# Tuning a minibinder against an ABM domain-containing protein

The binder covers a mostly helical stretch in the C-terminal half of an ABM domain-containing protein, along with the edge of a neighbouring strand. This surface mixes small side chains, aromatic rings and charges of both signs. The binder, a helical protein of 69 residues, meets it with helix 1, helix 3 and the loop leading into helix 3.

Target sequence: MYGTLARARVKPGKADELARVFEQNVELPEGSISVSVLRTDSDPDQVFITGVFASREAYQRNAASPEQDARFRRMRELLVADPEWHDGEVIFARHRAEAESRA

Starting binder sequence: SQEERDRREFKEKLERARRKFEAMGLEELLAERERIKENEGEFATQNLYRAVMDMIDDAIEEAREALAQ

Nothing here is measured in the lab: structures are predicted, and each effect is judged from the computed interface. Substituted residues always belong to the binder, and the partners they touch belong to the target.

## Trial 1: N47->K/D54->E

Both positions lie in helix 3. N47 hydrogen-bonds to the target's D69 and the backbone of A63 while packing against D69 and F72, and D54 rests on Q60.

The model says the pair greatly weakens the interface, and it cannot place the variant reliably. Lysine might seem a good partner for D69, but it is longer than asparagine and may not fit the same polar niche. The glutamate could also contribute.

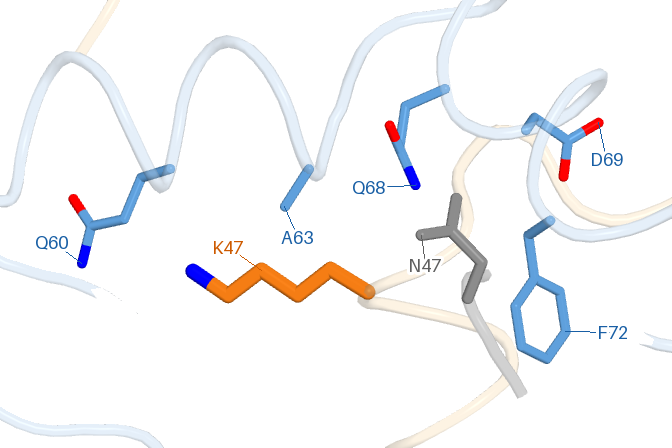
N47->K near the target's A63, D69 and F72, with the old side chain in gray, the new one in orange and target residues in blue. Each close-up shows one of several predicted models, with close polar atoms joined by dashes; the discussion ignores those that don't recur across predictions.

## Trial 2: R35->F/N47->Y/L48->S

R35, in helix 2, has no lasting contact with the target. N47 bridges A63 and D69, and its neighbour L48 only grazes D69.

Predicted binding is far lower than for the starting design, with no dependable pose. N47 has the most to lose, so I suspect the bulky tyrosine, although the three effects cannot be separated.

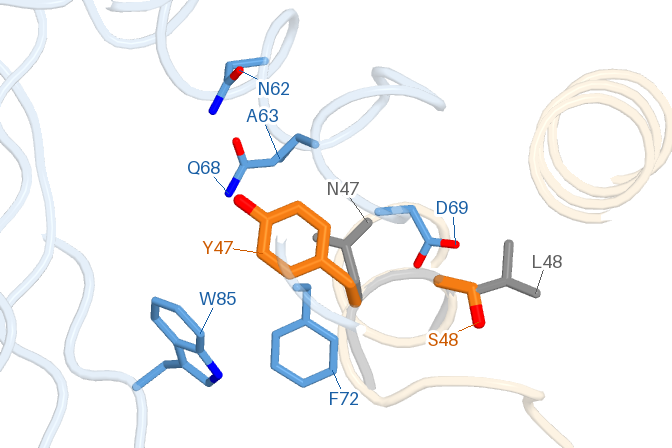
N47->Y/L48->S beside the target's A63, Q68, D69 and F72.

## Trial 3: D6->E/L48->M/D58->Q

D6, in helix 1, packs against the target's R73 and forms a salt bridge with it. In helix 3, L48 brushes D69 and D58 brushes Q60.

With these substitutions, contact with the target should weaken. E6 keeps the interactions with R73, M48 still hardly reaches D69, and Q58 has no steady partner. The binder's R7 also loses its salt bridge to E67, but such modest changes offer no clear explanation.

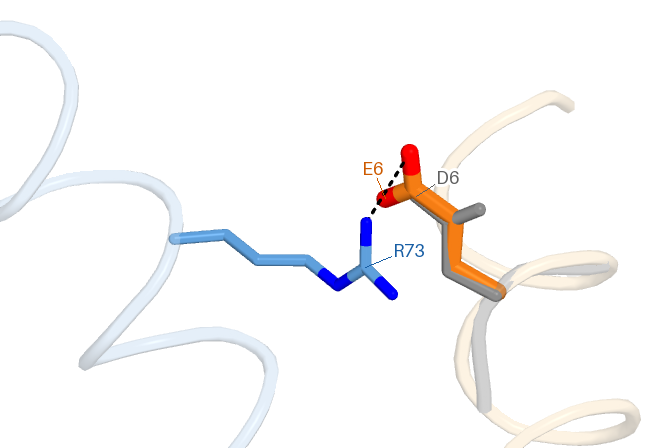
D6->E next to the target's R73.

## Trial 4: Q46->L/D54->S

Q46, at the start of helix 3, lies against the target's F72 and D82 and hydrogen-bonds to W85 and the backbone of P83. D54 leans on Q60.

The predicted interaction is much weaker, and the pose is uncertain. Leucine is about the size of glutamine but cannot make side-chain hydrogen bonds, a plausible cost whatever the serine does.

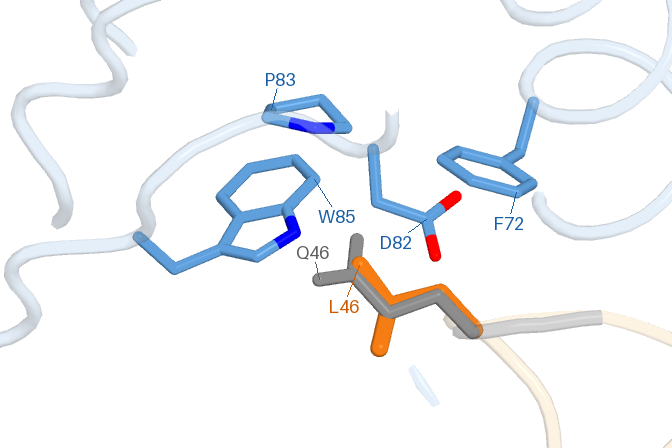
Q46->L among the target's F72, D82, P83 and W85.

## Trial 5: E3->Q/A44->G/R50->G

E3, in helix 1, forms a salt bridge with the target's R74, and A44, in the loop, just reaches R73. R50, in helix 3, hydrogen-bonds to Y59, lies against W85 and pairs with D87.

Introducing these changes is expected to lower binding sharply, and no convincing pose emerges. Glycine removes everything the R50 side chain offers and tends to destabilise a helix. Neutralising E3 and loosening the loop may add to the damage.

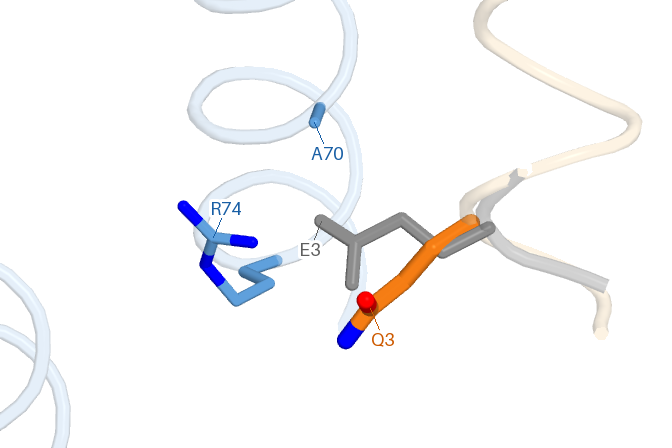
E3->Q near the target's A70 and R74, with the variant overlaid on the earlier design's pose.

## Trial 6: R7->A/F10->L

In helix 1, R7 packs on the target's P66 and forms a salt bridge with E67. F10 spreads over A64, S65, P66 and D69.

The model says the interface becomes much weaker. A7 still touches P66 but gives up the salt bridge, and L10 keeps only P66 and D69. The binder's A51 gains contact with A64, while N47 stops packing on D69. Leucine probably covers this stretch less well than a flat ring.

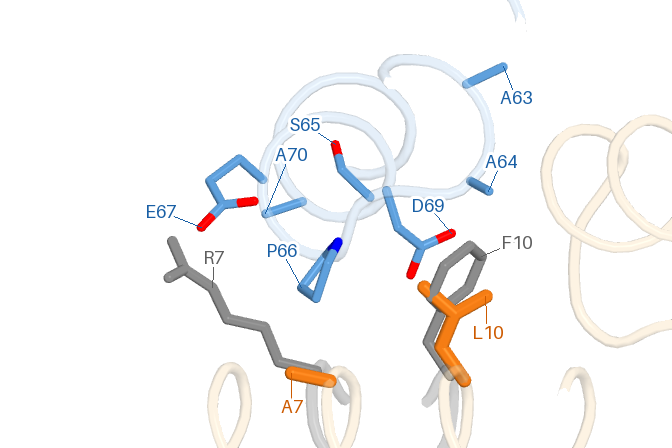
F10->L/R7->A along the target's A64, S65, P66, E67 and D69.

## Trial 7: D54->F/D58->N

These aspartates sit a turn apart on helix 3. D54 packs on the target's Q60, which D58 only skims.

Predicted binding is higher than for the starting design, so both substitutions are carried forward. F54 lies across Y59, Q60 and A63, and N58 hydrogen-bonds to Q60. The ring probably buries surface that aspartate leaves open, and shedding negative charge near the target's D87 may help. Neither change is tested alone.

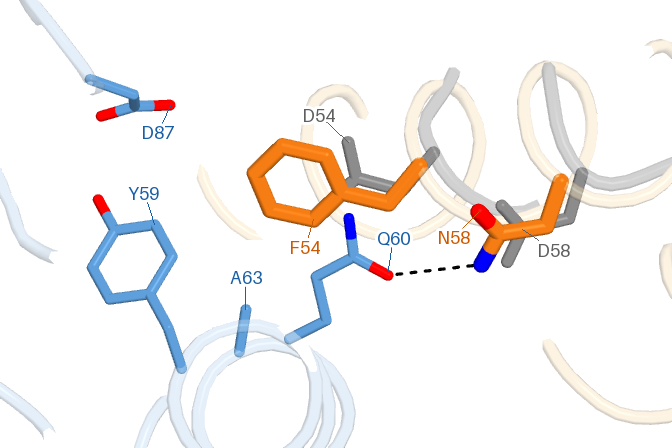
D54->F/D58->N by the target's Y59, Q60, A63 and D87.

## Trial 8: R7->A/F10->Y/L48->Q

In the best design so far, R7 packs on the target's P66, with no salt bridge to E67. F10 covers A64, S65, P66 and D69, and L48 is at the fringe of D69.

With these three applied, contact should strengthen, and the variant becomes the best design so far. Y10 hydrogen-bonds to the backbone of A63 and packs on A64, S65 and D69, while Q48 both packs on D69 and hydrogen-bonds to it. A7 retains P66. Elsewhere in the binder, A51 settles on A63 and N47 loses its packing on D69.

The new hydrogen bonds are the likeliest source of the gain. Since R7->A appears both here and in trial 6, it does not decide the outcome by itself.

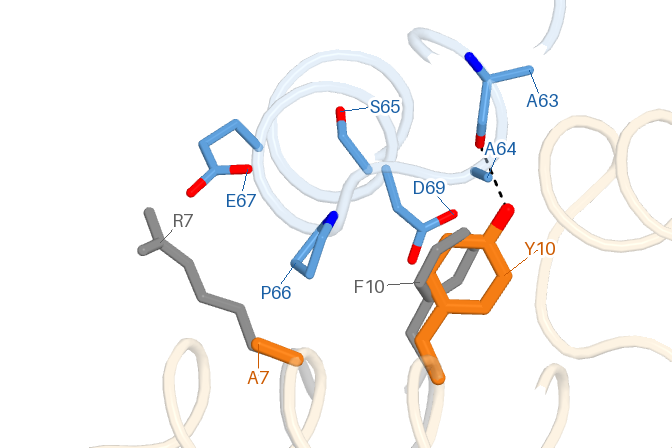
F10->Y/R7->A along the target's A63, A64, S65, P66 and D69.

## Trial 9: Q46->H/A51->V/E61->Y

All three are in helix 3. Q46 hydrogen-bonds to the target's P83 and W85, A51 sits on A63, and E61 grazes R56.

The modelled interaction is much weaker than in the best design so far. H46 packs on F72, D82 and W85 without the hydrogen bonds, V51 touches A63 and A64, and Y61 finds no stable partner. In helix 1, D6 lets go of R73 and Y10 trades S65 for P66. The lost bonds may be responsible, or the larger valine may nudge the binder out of position.

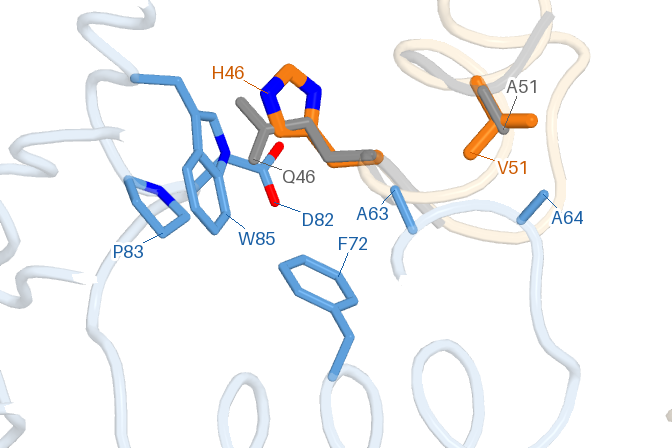
Q46->H/A51->V with the target's A63, A64, F72, P83 and W85.

## Trial 10: T45->M/Q46->I/F54->Y

T45, in the loop, hydrogen-bonds to the target's D69 and packs on F72 and R73. Q46 bonds to P83 and W85, and F54 covers Y59, Q60 and A63.

Introducing this set is predicted to lower binding a great deal. M45 reaches F72, R73 and R76, and I46 packs on F72, D82 and W85, but neither hydrogen-bonds. The binder's D6 also loses R73. Y54 keeps the ring's packing and adds a hydrogen bond to D87, so any benefit there seems outweighed by the losses at 45 and 46.

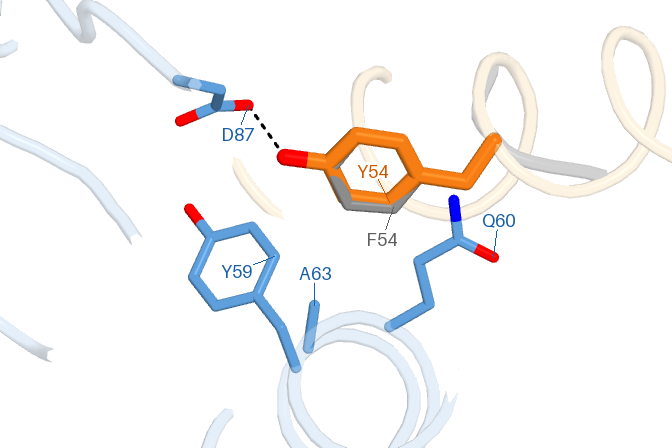
F54->Y against the target's Y59, Q60, A63 and D87.

## Trial 11: Y10->D/K11->L/Q46->M

Y10 covers the target's A64, S65 and D69 and bonds to the A63 backbone. K11, next to it, rests on P66, and Q46 bonds to P83 and W85.

The model says the interface weakens greatly. D10 pairs with R73, which the binder's D6 releases, but it also sits close to the like-charged D69. L11 keeps P66, and M46 packs without hydrogen bonding. Loss of the ring, charge repulsion and the missing bonds at 46 could all contribute.

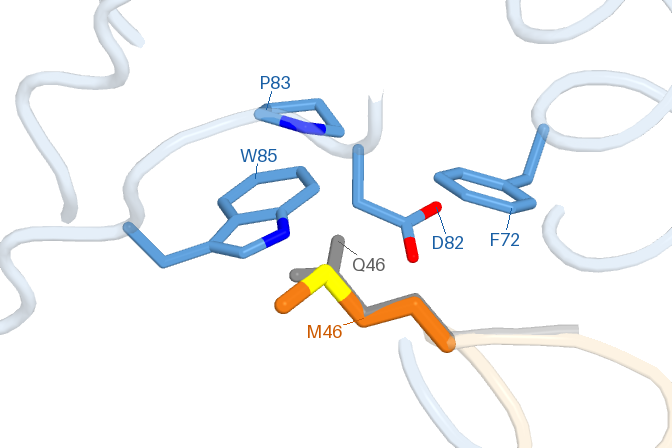
Q46->M among the target's F72, D82, P83 and W85.

## Trial 12: A7->L/Q48->D

A7 touches the target's P66, and Q48 packs on D69 and hydrogen-bonds to it.

Expected binding is far below that of the best design so far, and the model settles on no trustworthy pose. Aspartate puts a negative charge where an amide met D69, so repulsion is a reasonable guess. Size alone is a poor argument against L7, since arginine fits there in earlier designs.

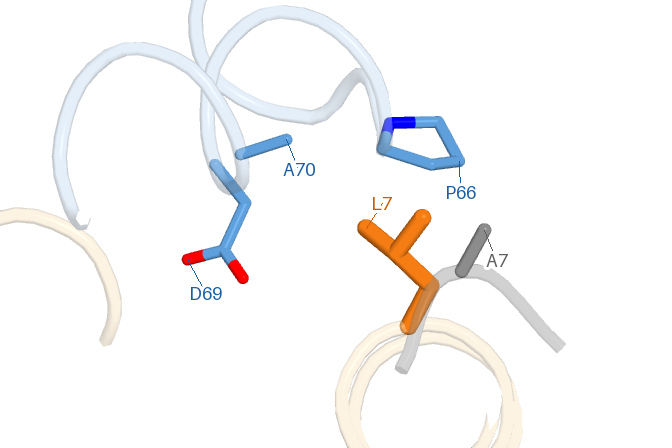
A7->L near the target's P66, D69 and A70.

## Trial 13: E3->A/R50->V

E3 now packs on the target's A70. R50 still engages Y59, W85 and D87.

When both are replaced, contact should weaken severely. A3 makes no steady contact, and V50 only grazes D87. The short, uncharged valine can replace neither the reach nor the charge of arginine, which is probably the larger loss.

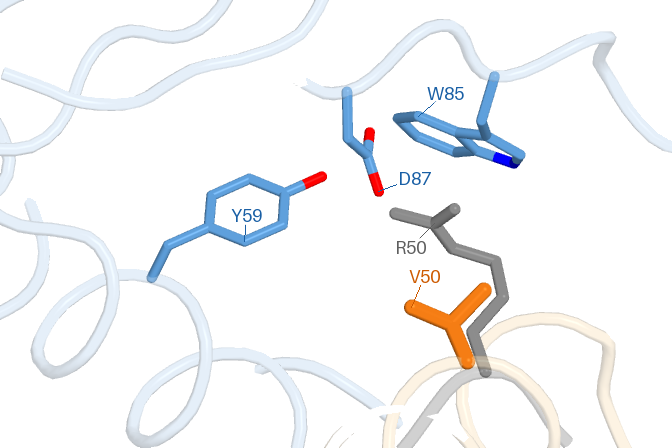
R50->V facing the target's Y59, W85 and D87.

## Trial 14: Y10->F/Q48->R/F54->N

Y10 hydrogen-bonds to the target's A63 backbone, Q48 bonds to D69, and F54 lies over Y59, Q60 and A63.

The computed interaction is much weaker. F10 packs on A64 and D69 with no hydrogen bond, and N54 touches only Q60. R48 forms a salt bridge with D69 but comes close to the positive R73. The binder's D6 also ends up near the like-charged D69, while E61 gains a salt bridge to R56. The new ion pairs apparently cannot offset the lost packing, lost hydrogen bonding and added repulsion.

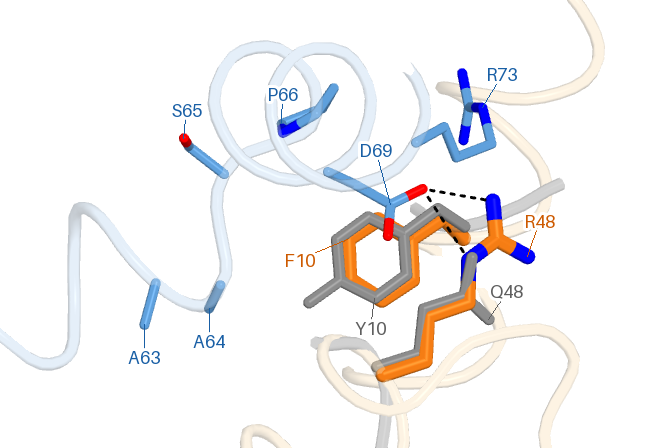
Y10->F/Q48->R near the target's A63, A64, D69 and R73.

## Trial 15: Q48->E/R50->K

Q48 hydrogen-bonds to the target's D69. R50 bonds to Y59, packs on W85 and pairs with D87.

Introducing these substitutions is predicted to lower binding steeply, conservative as they look. E48 hardly touches D69, as one would expect of neighbouring acids. K50 keeps W85 and the salt bridge to D87 but loses the bond to Y59, perhaps for lack of arginine's broad guanidinium group. Either change could account for the drop.

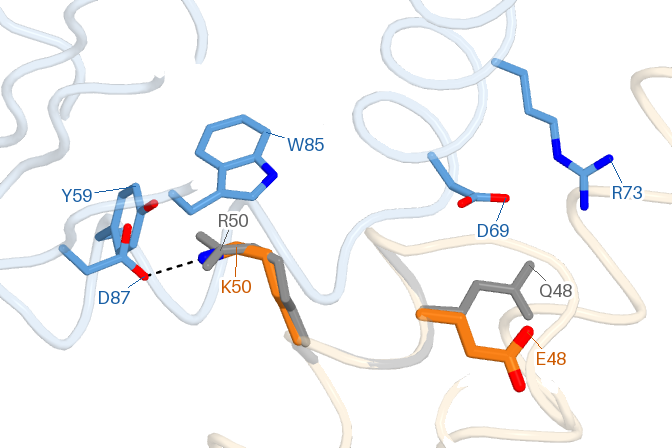
R50->K/Q48->E with the target's Y59, D69, R73, W85 and D87.

## Trial 16: D6->G/L14->R/R50->F

In helix 1, D6 pairs with the target's R73 and L14 packs on A64. R50 spans Y59, W85 and D87.

The model says the interface is greatly weakened and gives no reliable placement. Salt bridges become impossible at 6 and 50, and a nonpolar contact is swapped for a charge at 14, so there are several plausible causes.

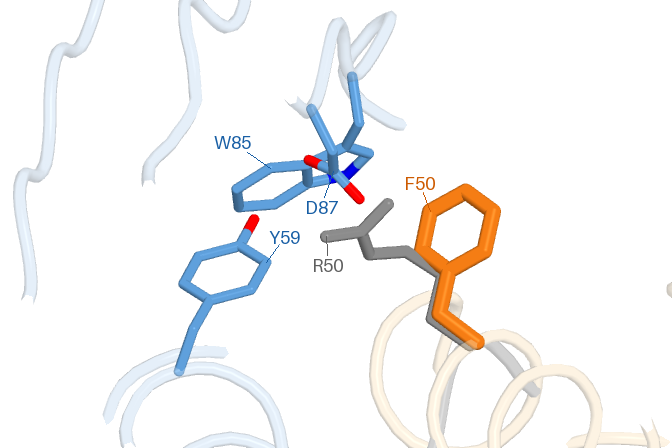
R50->F near the target's Y59, W85 and D87, with the variant overlaid on the earlier design's pose.

## Trial 17: Q46->V/N47->F

Q46 hydrogen-bonds to the target's P83 and W85, and N47 to A63 and D69. Both pack on F72.

Predicted binding is far lower than for the best design so far. V46 touches F72, D82 and W85, and F47 touches A63, Q68, D69 and F72, but their hydrogen bonds are gone. Nonpolar side chains probably cover the target's polar groups here without satisfying them.

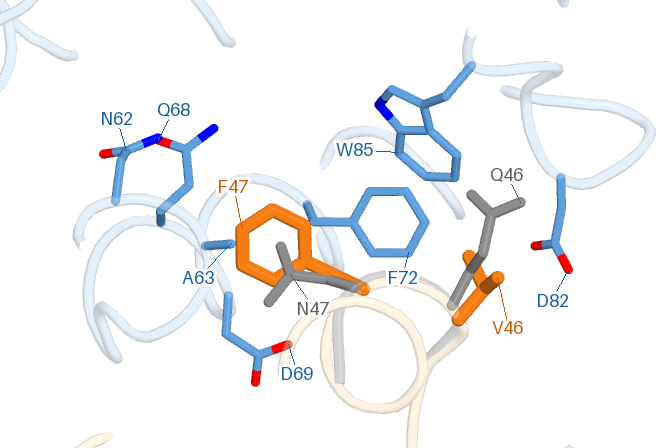
N47->F/Q46->V among the target's A63, Q68, D69, F72, D82 and W85.

## Trial 18: Q46->E/R50->I

Q46 bonds to the target's P83 and W85 while lying against D82. One turn along, R50 engages Y59, W85 and D87.

With this pair, contact should weaken drastically, and the pose is unresolved. Glutamate has glutamine's shape, but it cannot donate a hydrogen bond to a backbone carbonyl and would bring negative charge toward D82. Isoleucine would leave D87 without its partner.

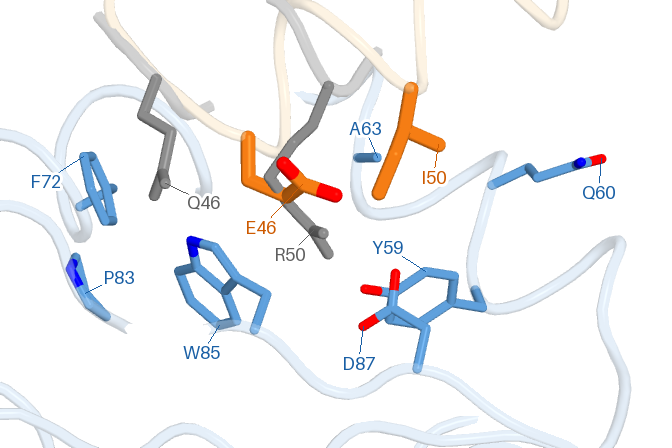
Q46->E/R50->I with the target's Y59, F72, P83, W85 and D87.

## What this target wants from a binder

The best design overall comes from trial 8 and carries R7->A/F10->Y/L48->Q/D54->F/D58->N. Its predicted interface is confident and far better than that of the starting design.

Final binder sequence: SQEERDAREYKEKLERARRKFEAMGLEELLAERERIKENEGEFATQNQYRAVMFMIDNAIEEAREALAQ

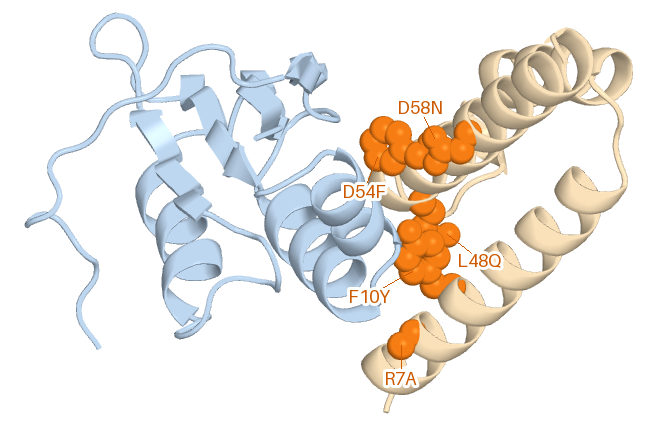
The final complex, with the target in pale blue, the binder in pale orange and side chains that differ from the start as orange spheres.

Every trial changes several residues, so preferences at single positions remain inferences. The predictions favor a polar core around the start of the binder's helix 3. T45, N47 and Q48 hydrogen-bond to the target's D69, N47 also holds the A63 backbone, and Q46 bonds to P83 and W85. R50 adds a long, positive side chain that serves Y59, W85 and D87 together. Every variant that replaces Q46, N47 or R50 fares far worse in the model.

Around this core, the predictions favor aromatic rings: tyrosine at 10, covering A64 and S65 and bonding to the A63 backbone, and phenylalanine at 54, over Y59, Q60 and A63. Supporting contacts come from an acid at 6 for R73, asparagine at 58 for Q60, leucine at 14 on A64 and alanine at 51 on A63.

They argue against acids at 10 or 48, close to the target's D69, against giving up the rings, and against trading the core's hydrogen bonds for nonpolar bulk. Neutral amides appear to suit this core best, especially at 48, where the target's D69 and R73 offer a repelling neighbour for a charge of either sign.